A helical protein surface that mixes charged, polar and nonpolar side chains poses a double problem for an antibody. Covering the nonpolar groups is favorable, but any charge or hydrogen-bonding group covered along with them gives up its water and needs a new partner. The site considered here is such a surface, on an ATP-cone domain-containing protein from the Parcubacteria group.

Target sequence: MLKKEKGLNKGYLHYYEIHFIMATDVVKRDGSKQPFDEGKIRRSIELACQDAGVGPEKTAEVVNQVLPQVLETAGSKEEIATSELAEAVLAGLDVADSAAAEAWRAHVQNKGA

Starting antibody Fv: VH: QVQLVQSGAEVKKPGASVKVSCKASGYTSNYLFIHWVRQAPGQGLEWIGKINPKNGETHFNQKFEDRATLTVDRSTSTVYMELSSLRSEDTAVYYCAKSFFGGLRYWGQGTTVTVSS VL: DIQMTQSPSSLSASVGDRVTITCRTSGNVEDYVAWYQQKPGKAPKLLIYNADDLKDAVPSRFSGSGSGTDYTLTISSLQPEDFATYYCQHSKGFSATFGGGTKVEIK

Computed backbone of the complex, before any changes:
Amino acid sequence: MLKKEKGLNKGYLHYYEIHFIMATDVVKRDGSKQPFDEGKIRRSIELACQDAGVGPEKTAEVVNQVLPQVLETAGSKEEIATSELAEAVLAGLDVADSAAAEAWRAHVQNKGA
Amino acid sequence: QVQLVQSGAEVKKPGASVKVSCKASGYTSNYLFIHWVRQAPGQGLEWIGKINPKNGETHFNQKFEDRATLTVDRSTSTVYMELSSLRSEDTAVYYCAKSFFGGLRYWGQGTTVTVSS
Amino acid sequence: DIQMTQSPSSLSASVGDRVTITCRTSGNVEDYVAWYQQKPGKAPKLLIYNADDLKDAVPSRFSGSGSGTDYTLTISSLQPEDFATYYCQHSKGFSATFGGGTKVEIK
């Protein structure tokens, strides 16, 4: 469950200052767990873009399009498998940038070998 | 998996050029850069540049910009690195490598280039 | 251009020792850092990418850490097969630069 605080003008604008709190663990292929790390996912998306020759302006657009959906998916769970997380990212990349999606596919395929 | 097979050893005189090939086999994505890295005897790794096999886009270490040329032949899945105006300090093992998430995951076997008079 | 300063340039260690190698950058590379192992006569082998992601099949005694301009490769308990030369590399943007290397020798 994602918890959000938002801050806007007016008496209850402070509820919009929702800090994104992720209690989700990522379960790796070997069964080990680590806390979900938004920065690491964002950097992985950026690296996929960079590997595919996507420029910095487009990369920022891709991250902004993909990351929120991934965070919502991960935050709805207490635990998420790395394969499920990778699939969520790929689904977003397929819409946002096909070259970055191919780079991500190549990484997943080679990591599993 | 991905394999990178490079052309054989070269012996050149100062002032000549050398062209080293790197053929990719196995499943690979044309969107991922191929990098070139060299290593002189007893020395560290030195990045030369990279090429995107899909569109031919290149980036170079400034040191090599005026002498290095990277090209791709998509029909044979082969990338080429040409270095001109060779000097004795260009004697090195030249590697191609394929990038995944900023890391050079697959490397060719290396090509020894010797520049001597 | 971002420069990579790797230290020490060499070290001597015994099997079982904890080994720490550092890489300092002249500018923030935003964790776009990889680590490689190279044995004589062979191509480098990727160990760590994205600063702390261990490549599959790399033993868990290898770990990466750091952020910004300071990055570290640690070998928690050195094994006989770990005597090699280690390199860091940044890949921020469309350029790349290797550190000068660290030779790990048997004491």

Binder residues are marked HC (heavy chain) or LC (light chain) and numbered sequentially along each chain; unmarked residues belong to the target. Each variant carries one swap and is compared with the current lead, initially the starting design. All structures and outcomes below are computational predictions, untested by experiment.

The first variant changes HC asparagine 52 to glutamine in CDR-H2, and predicted affinity increases. The starting design has no reliably modelled binding mode, whereas HC Gln52 forms a hydrogen bond to the backbone of the target's Ala52. The extra methylene plausibly brings the amide within reach of this partner. This variant becomes the current lead.

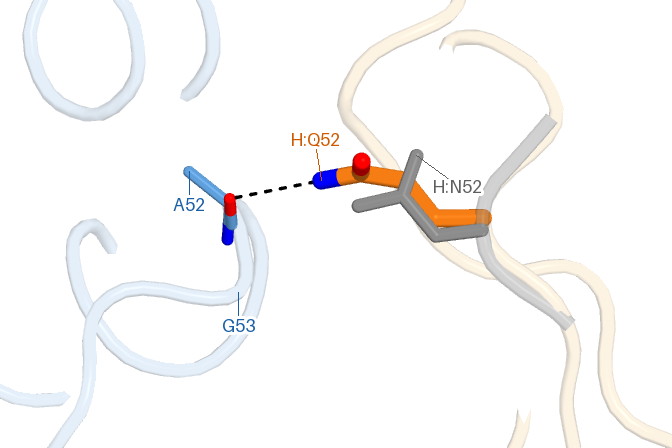
HC asparagine 52 to glutamine near target Ala52 and Gly53, with the old side chain in gray, the new in orange and target residues in blue. Each close-up shows one of several predicted models, with close polar atoms joined by dashes; a bond that most other predictions lack is treated as absent in the text.

Swapping LC aspartate 52 to serine in CDR-L2 is predicted to weaken binding. The aspartate only grazes Lys40 and Arg43, yet without it the complex can no longer be placed with confidence. Electrostatic attraction acts beyond direct contact, so the carboxylate may help orient the loop toward these basic residues.

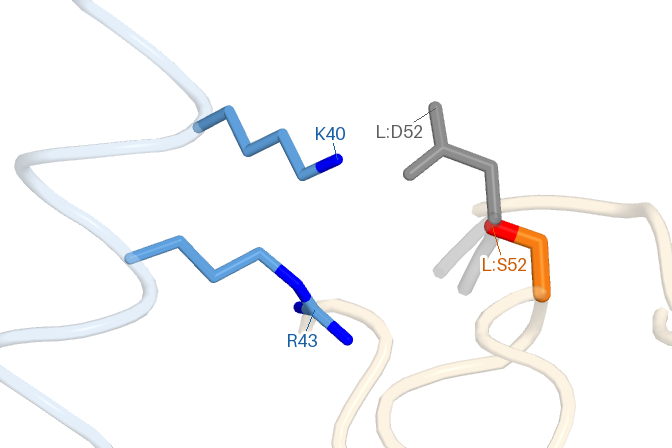
LC aspartate 52 to serine, with target Lys40 and Arg43.

With HC phenylalanine 101 to serine in CDR-H3, predicted affinity decreases sharply. The ring rests against Ser44, Leu47, Ala48, Trp104 and His107, while the residue's backbone hydrogen-bonds to Asp51. The variant has no dependable pose, probably because a small hydroxyl side chain leaves this largely nonpolar patch unfilled.

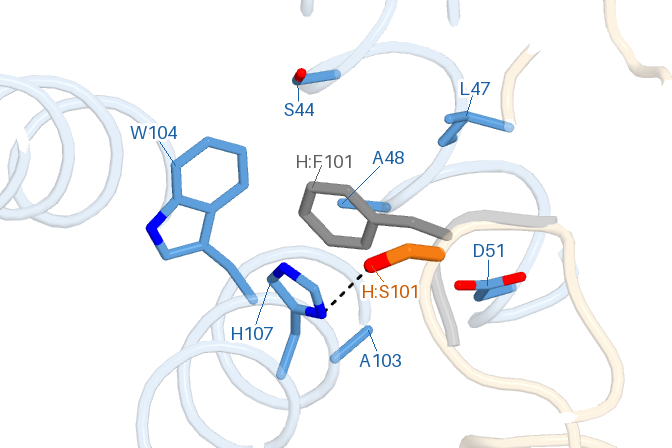
HC phenylalanine 101 to serine, with target residues including Leu47, Asp51, Trp104 and His107.

Changing LC aspartate 52 to glycine scores below the current lead. The glancing approach to Lys40 and Arg43 again gives way to an uncertain binding mode. Glycine and serine differ in flexibility and polarity but both lack charge, which points to the lost carboxylate as the common cause.

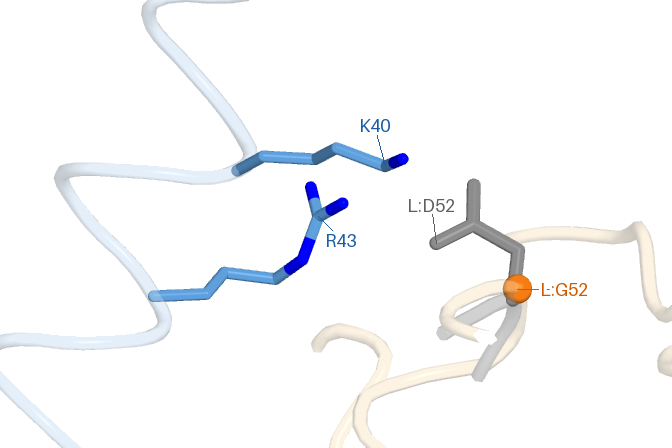
LC aspartate 52 to glycine, with target Lys40 and Arg43.

In CDR-L3, LC serine 91 to tyrosine is predicted to weaken binding greatly. The serine hydrogen-bonds to Gln50 through its backbone, and the tyrosine variant yields no trustworthy complex. Where the main chain comes this close to the target, there may be no room for an aromatic ring.

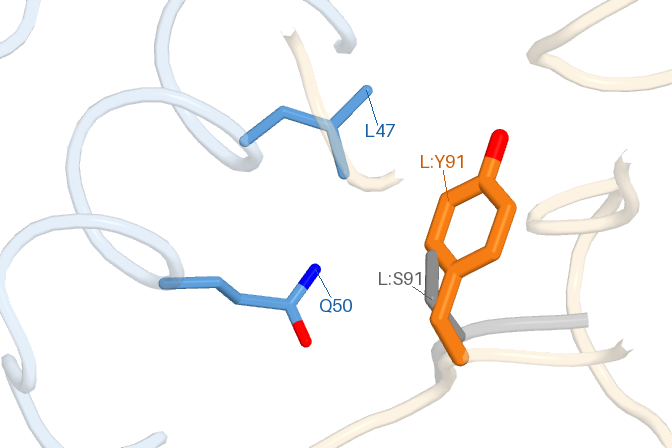
LC serine 91 to tyrosine, with target Leu47 and Gln50.

LC serine 91 to glycine leaves predicted affinity about the same, and the serine stays. The backbone bond to Gln50 survives, so the hydroxyl appears dispensable. Elsewhere, LC Glu30 gains a backbone hydrogen bond to Arg43, while LC Asp31 loses its packing and salt bridge with that arginine and HC Ser99 loses its bond to Asp51.

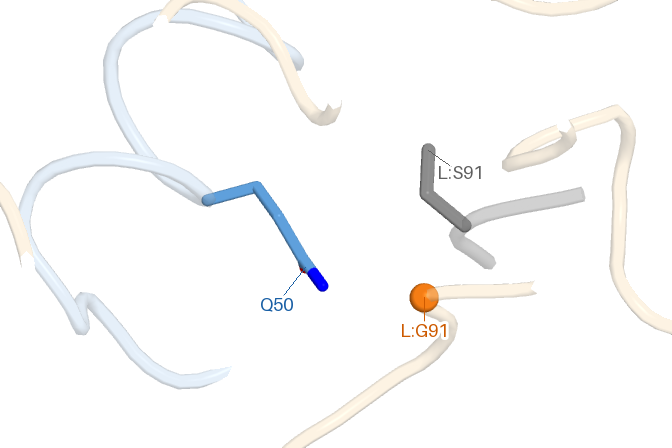
LC serine 91 to glycine, with target Gln50.

The variant with HC phenylalanine 101 to methionine scores above the current lead and replaces it. Methionine retains the packing against Ser44, Ala48, Trp104 and His107 and the backbone bond to Asp51. It gives up Leu47, however, and LC Tyr32 moves off Glu46, so the contacts do not explain the gain. They do suggest that a flexible nonpolar chain can stand in for the ring.

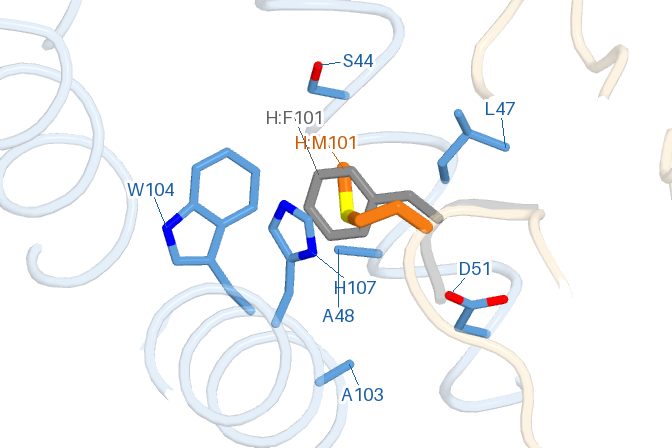
HC phenylalanine 101 to methionine, with target residues including Ser44, Leu47, Ala48, Trp104 and His107.

Predicted affinity decreases steeply on swapping HC tyrosine 31 to lysine in CDR-H1. The tyrosine lies across Ala52, Ala99 and Glu102; with lysine, no convincing pose emerges. A narrow, charged side chain is probably a poor cover for the alanine methyl groups, even with a glutamate nearby.

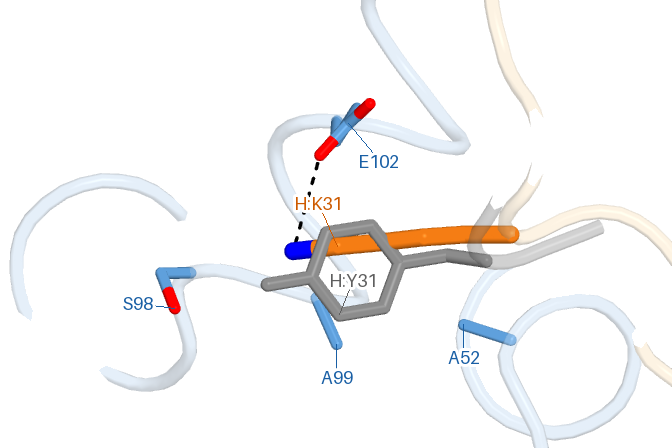
HC tyrosine 31 to lysine, with target Ala52, Ser98, Ala99 and Glu102.

In the same loop, HC tyrosine 27 to arginine is predicted to weaken binding. Arginine, like tyrosine, both touches and hydrogen-bonds to Gln109, but it misses the ring's contact with Ala106. The loss of that nonpolar contact may outweigh the packing that LC Asn50 gains against Arg43.

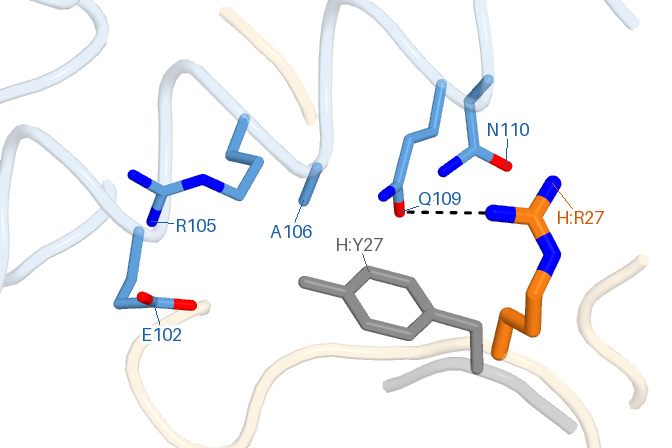
HC tyrosine 27 to arginine, with target residues including Ala106, Gln109 and Asn110.

Changing HC glycine 102 to arginine in CDR-H3 scores far below the current lead. The glycine's backbone hydrogen-bonds to Asp51, and although arginine could in principle pair with that carboxylate, the variant has no well-defined pose. The loop likely needs either the close approach or the backbone angles that glycine allows.

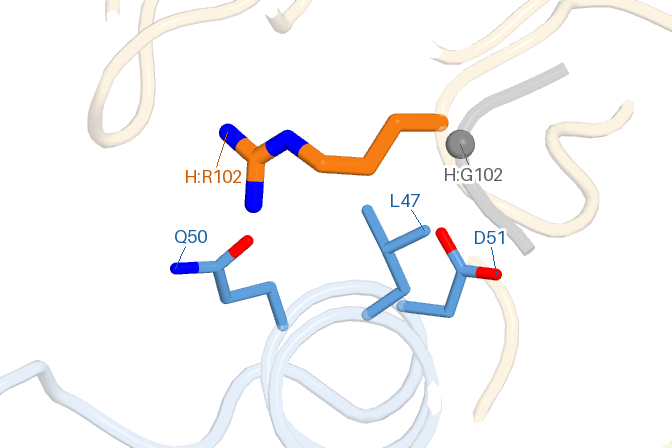
HC glycine 102 to arginine, with target Leu47, Gln50 and Asp51.

Also in CDR-H3, HC serine 99 to asparagine makes no appreciable difference to predicted affinity and is not adopted. The amide takes over the hydroxyl's hydrogen bond to Asp51, and LC Asn50 gains contact with Arg43. Either polar group seems able to satisfy the aspartate.

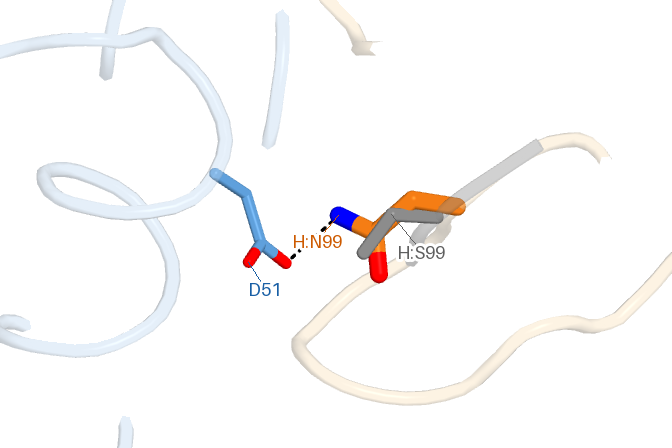
HC serine 99 to asparagine, with target Asp51.

For the framework swap LC tyrosine 49 to asparagine, predicted affinity decreases. The tyrosine leans on His107, whereas the shorter asparagine makes no lasting contact. Nearby, LC Asn50 loses its hydrogen bond to Arg43 and its packing on Leu47, and LC Asp52 loses the salt bridge it makes with Lys40 in the current lead. New packing by LC Tyr32 and LC Ala51 apparently does not compensate, and the ring may help to position CDR-L2.

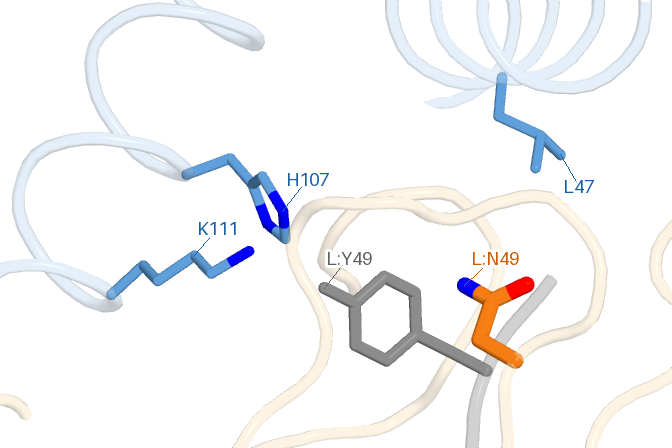
LC tyrosine 49 to asparagine, with target Leu47, His107 and Lys111.

Swapping HC serine 99 to threonine is predicted to strengthen binding, and this variant becomes the current lead. Threonine keeps the hydrogen bond to Asp51 and also packs against it, presumably through the added methyl group. HC Phe33 gains a backbone-to-backbone bond with Asp51, HC Leu32 reaches His107, and LC Tyr32 returns to Glu46. HC Phe100 releases Ala106 and Asn110, and HC Met101 releases Ala48, suggesting that the loops resettle around a closer fit to the aspartate.

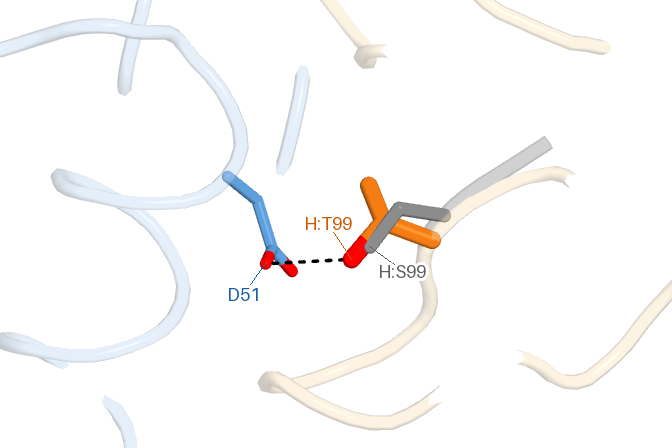
HC serine 99 to threonine, with target Asp51.

The variant with LC aspartate 52 to glutamine scores below the current lead. The salt bridge to Lys40 disappears, and the neutral amide finds no steady partner. Among other shifts, HC Met101 gains Leu47 while HC Phe33 loses its hold on Asp51. Together with serine and glycine, this result implies that the position needs negative charge, with polarity alone being insufficient.

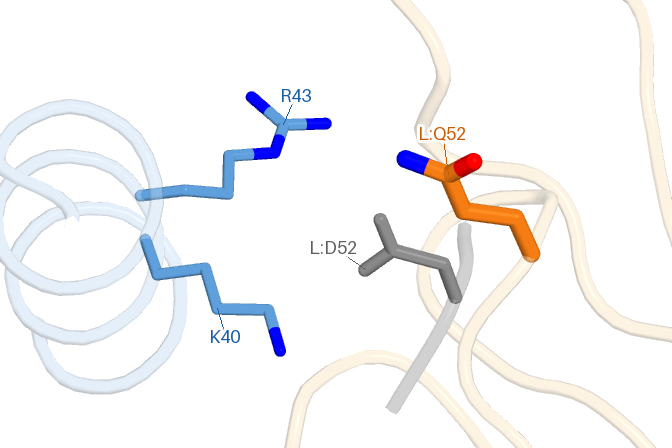
LC aspartate 52 to glutamine, with target Lys40 and Arg43.

HC phenylalanine 100 to tyrosine in CDR-H3 scores level with the current lead, which is retained. Both rings sit against His107, and the added hydroxyl finds no hydrogen-bonding partner on the target. LC Glu30 also comes close to the like-charged Glu46, without an evident net cost.

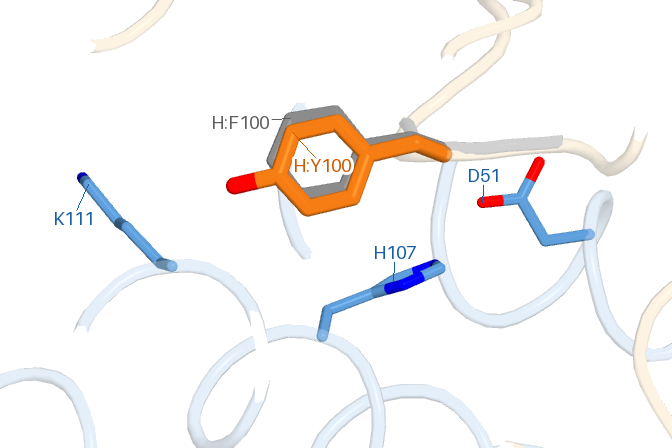
HC phenylalanine 100 to tyrosine, with target Asp51, His107 and Lys111.

Repeated in the lead that now carries HC Thr99, HC tyrosine 31 to lysine is again predicted to weaken binding, though less severely. This time the lysine can be placed: it touches Ala99 and Glu102 and forms a salt bridge with the latter, but loses Ala52. HC Ser29 also gains a hydrogen bond to Glu102. Exposed polar pairs compete with water, which may be why they fail to repay the loss of the ring.

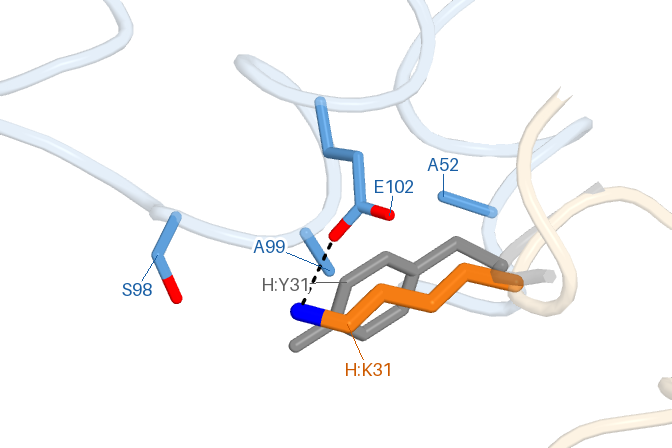
HC tyrosine 31 to lysine in the HC Thr99 background, with target Ala52, Ser98, Ala99 and Glu102.

With HC methionine 101 to phenylalanine, predicted affinity increases, and the variant takes over as the current lead. Methionine here packs only against Ser44 and His107; the ring adds Leu47, Ala48 and Trp104 while preserving backbone bonds to Asp51 and His107. LC Asn50 also gains a bond to the Lys40 backbone. The earlier preference is thus reversed. Since the backgrounds differ only at HC position 99, the better filler for this patch appears to depend on that neighbor.

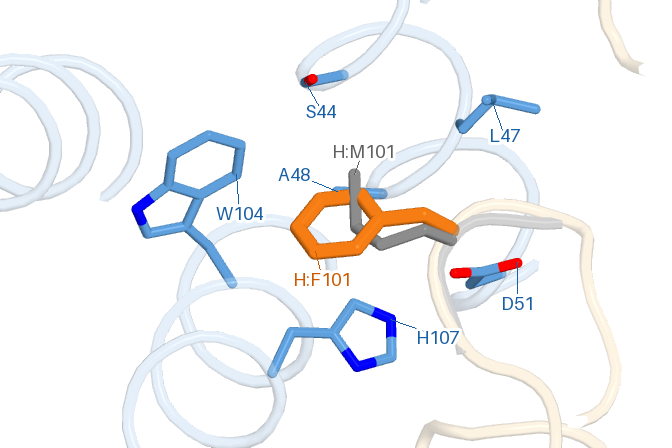
HC methionine 101 to phenylalanine, with target residues including Leu47, Ala48, Trp104 and His107.

In this background, HC phenylalanine 101 to serine scores far below the current lead. Serine keeps the backbone bond to Asp51 and both touches and hydrogen-bonds to His107, but leaves Ser44, Leu47, Ala48 and Trp104 uncovered. HC Tyr27, HC Leu32 and HC Phe33 lose contacts too, despite gains for HC Phe100 and HC Tyr106 at Asn110. Polar bonds seem unable to replace nonpolar bulk here.

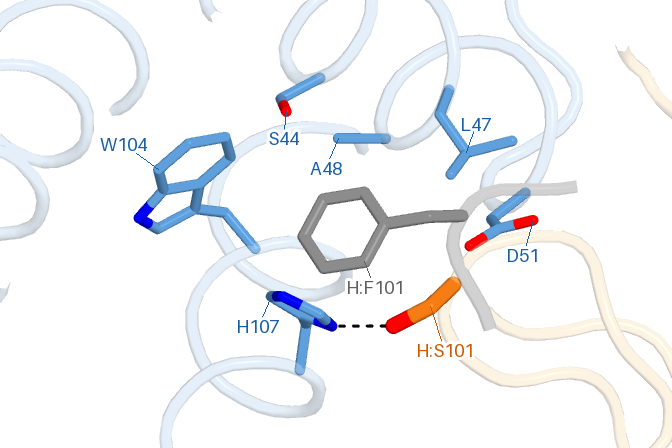
HC phenylalanine 101 to serine in the HC Thr99 background, with target residues including Leu47, Asp51, Trp104 and His107.

The best design overall combines HC asparagine 52 to glutamine with HC serine 99 to threonine, and has its original HC Phe101 restored. It scores far above the starting design, and its interface is predicted with confidence.

Final sequence: VH: QVQLVQSGAEVKKPGASVKVSCKASGYTSNYLFIHWVRQAPGQGLEWIGKIQPKNGETHFNQKFEDRATLTVDRSTSTVYMELSSLRSEDTAVYYCAKTFFGGLRYWGQGTTVTVSS VL: DIQMTQSPSSLSASVGDRVTITCRTSGNVEDYVAWYQQKPGKAPKLLIYNADDLKDAVPSRFSGSGSGTDYTLTISSLQPEDFATYYCQHSKGFSATFGGGTKVEIK

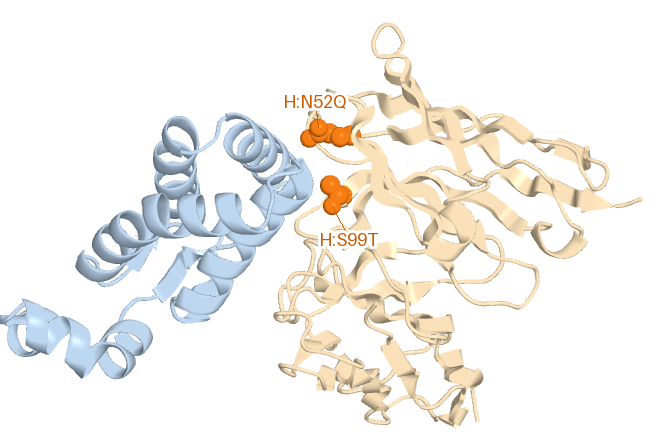
The final complex, with the target in pale blue, the binder in pale orange and the side chains that differ from the start as orange spheres.

The predictions favor a binder that fills the patch around Leu47, Ala48, Trp104 and His107 with a large nonpolar side chain at HC position 101, preferably phenylalanine when HC Thr99 is present. Beside it, Asp51 is held by HC Thr99 and by the backbones of HC Phe33, HC Phe101 and HC Gly102, while HC Gln52 reaches the backbone of Ala52. Tyrosines are favored at HC positions 27 and 31 and LC position 49, and either phenylalanine or tyrosine serves at HC position 100. The basic edge of the site is met by carboxylates, with LC Asp52 and LC Asp53 at Lys40 and LC Asp31 at Arg43, though only LC Asp52 is probed by swaps.

The same predictions argue against neutralizing LC Asp52, shrinking HC Phe101 to a small polar residue, trading the CDR-H1 tyrosines for basic side chains, or adding bulk at HC Gly102 and LC Ser91, where the backbone itself makes the contact.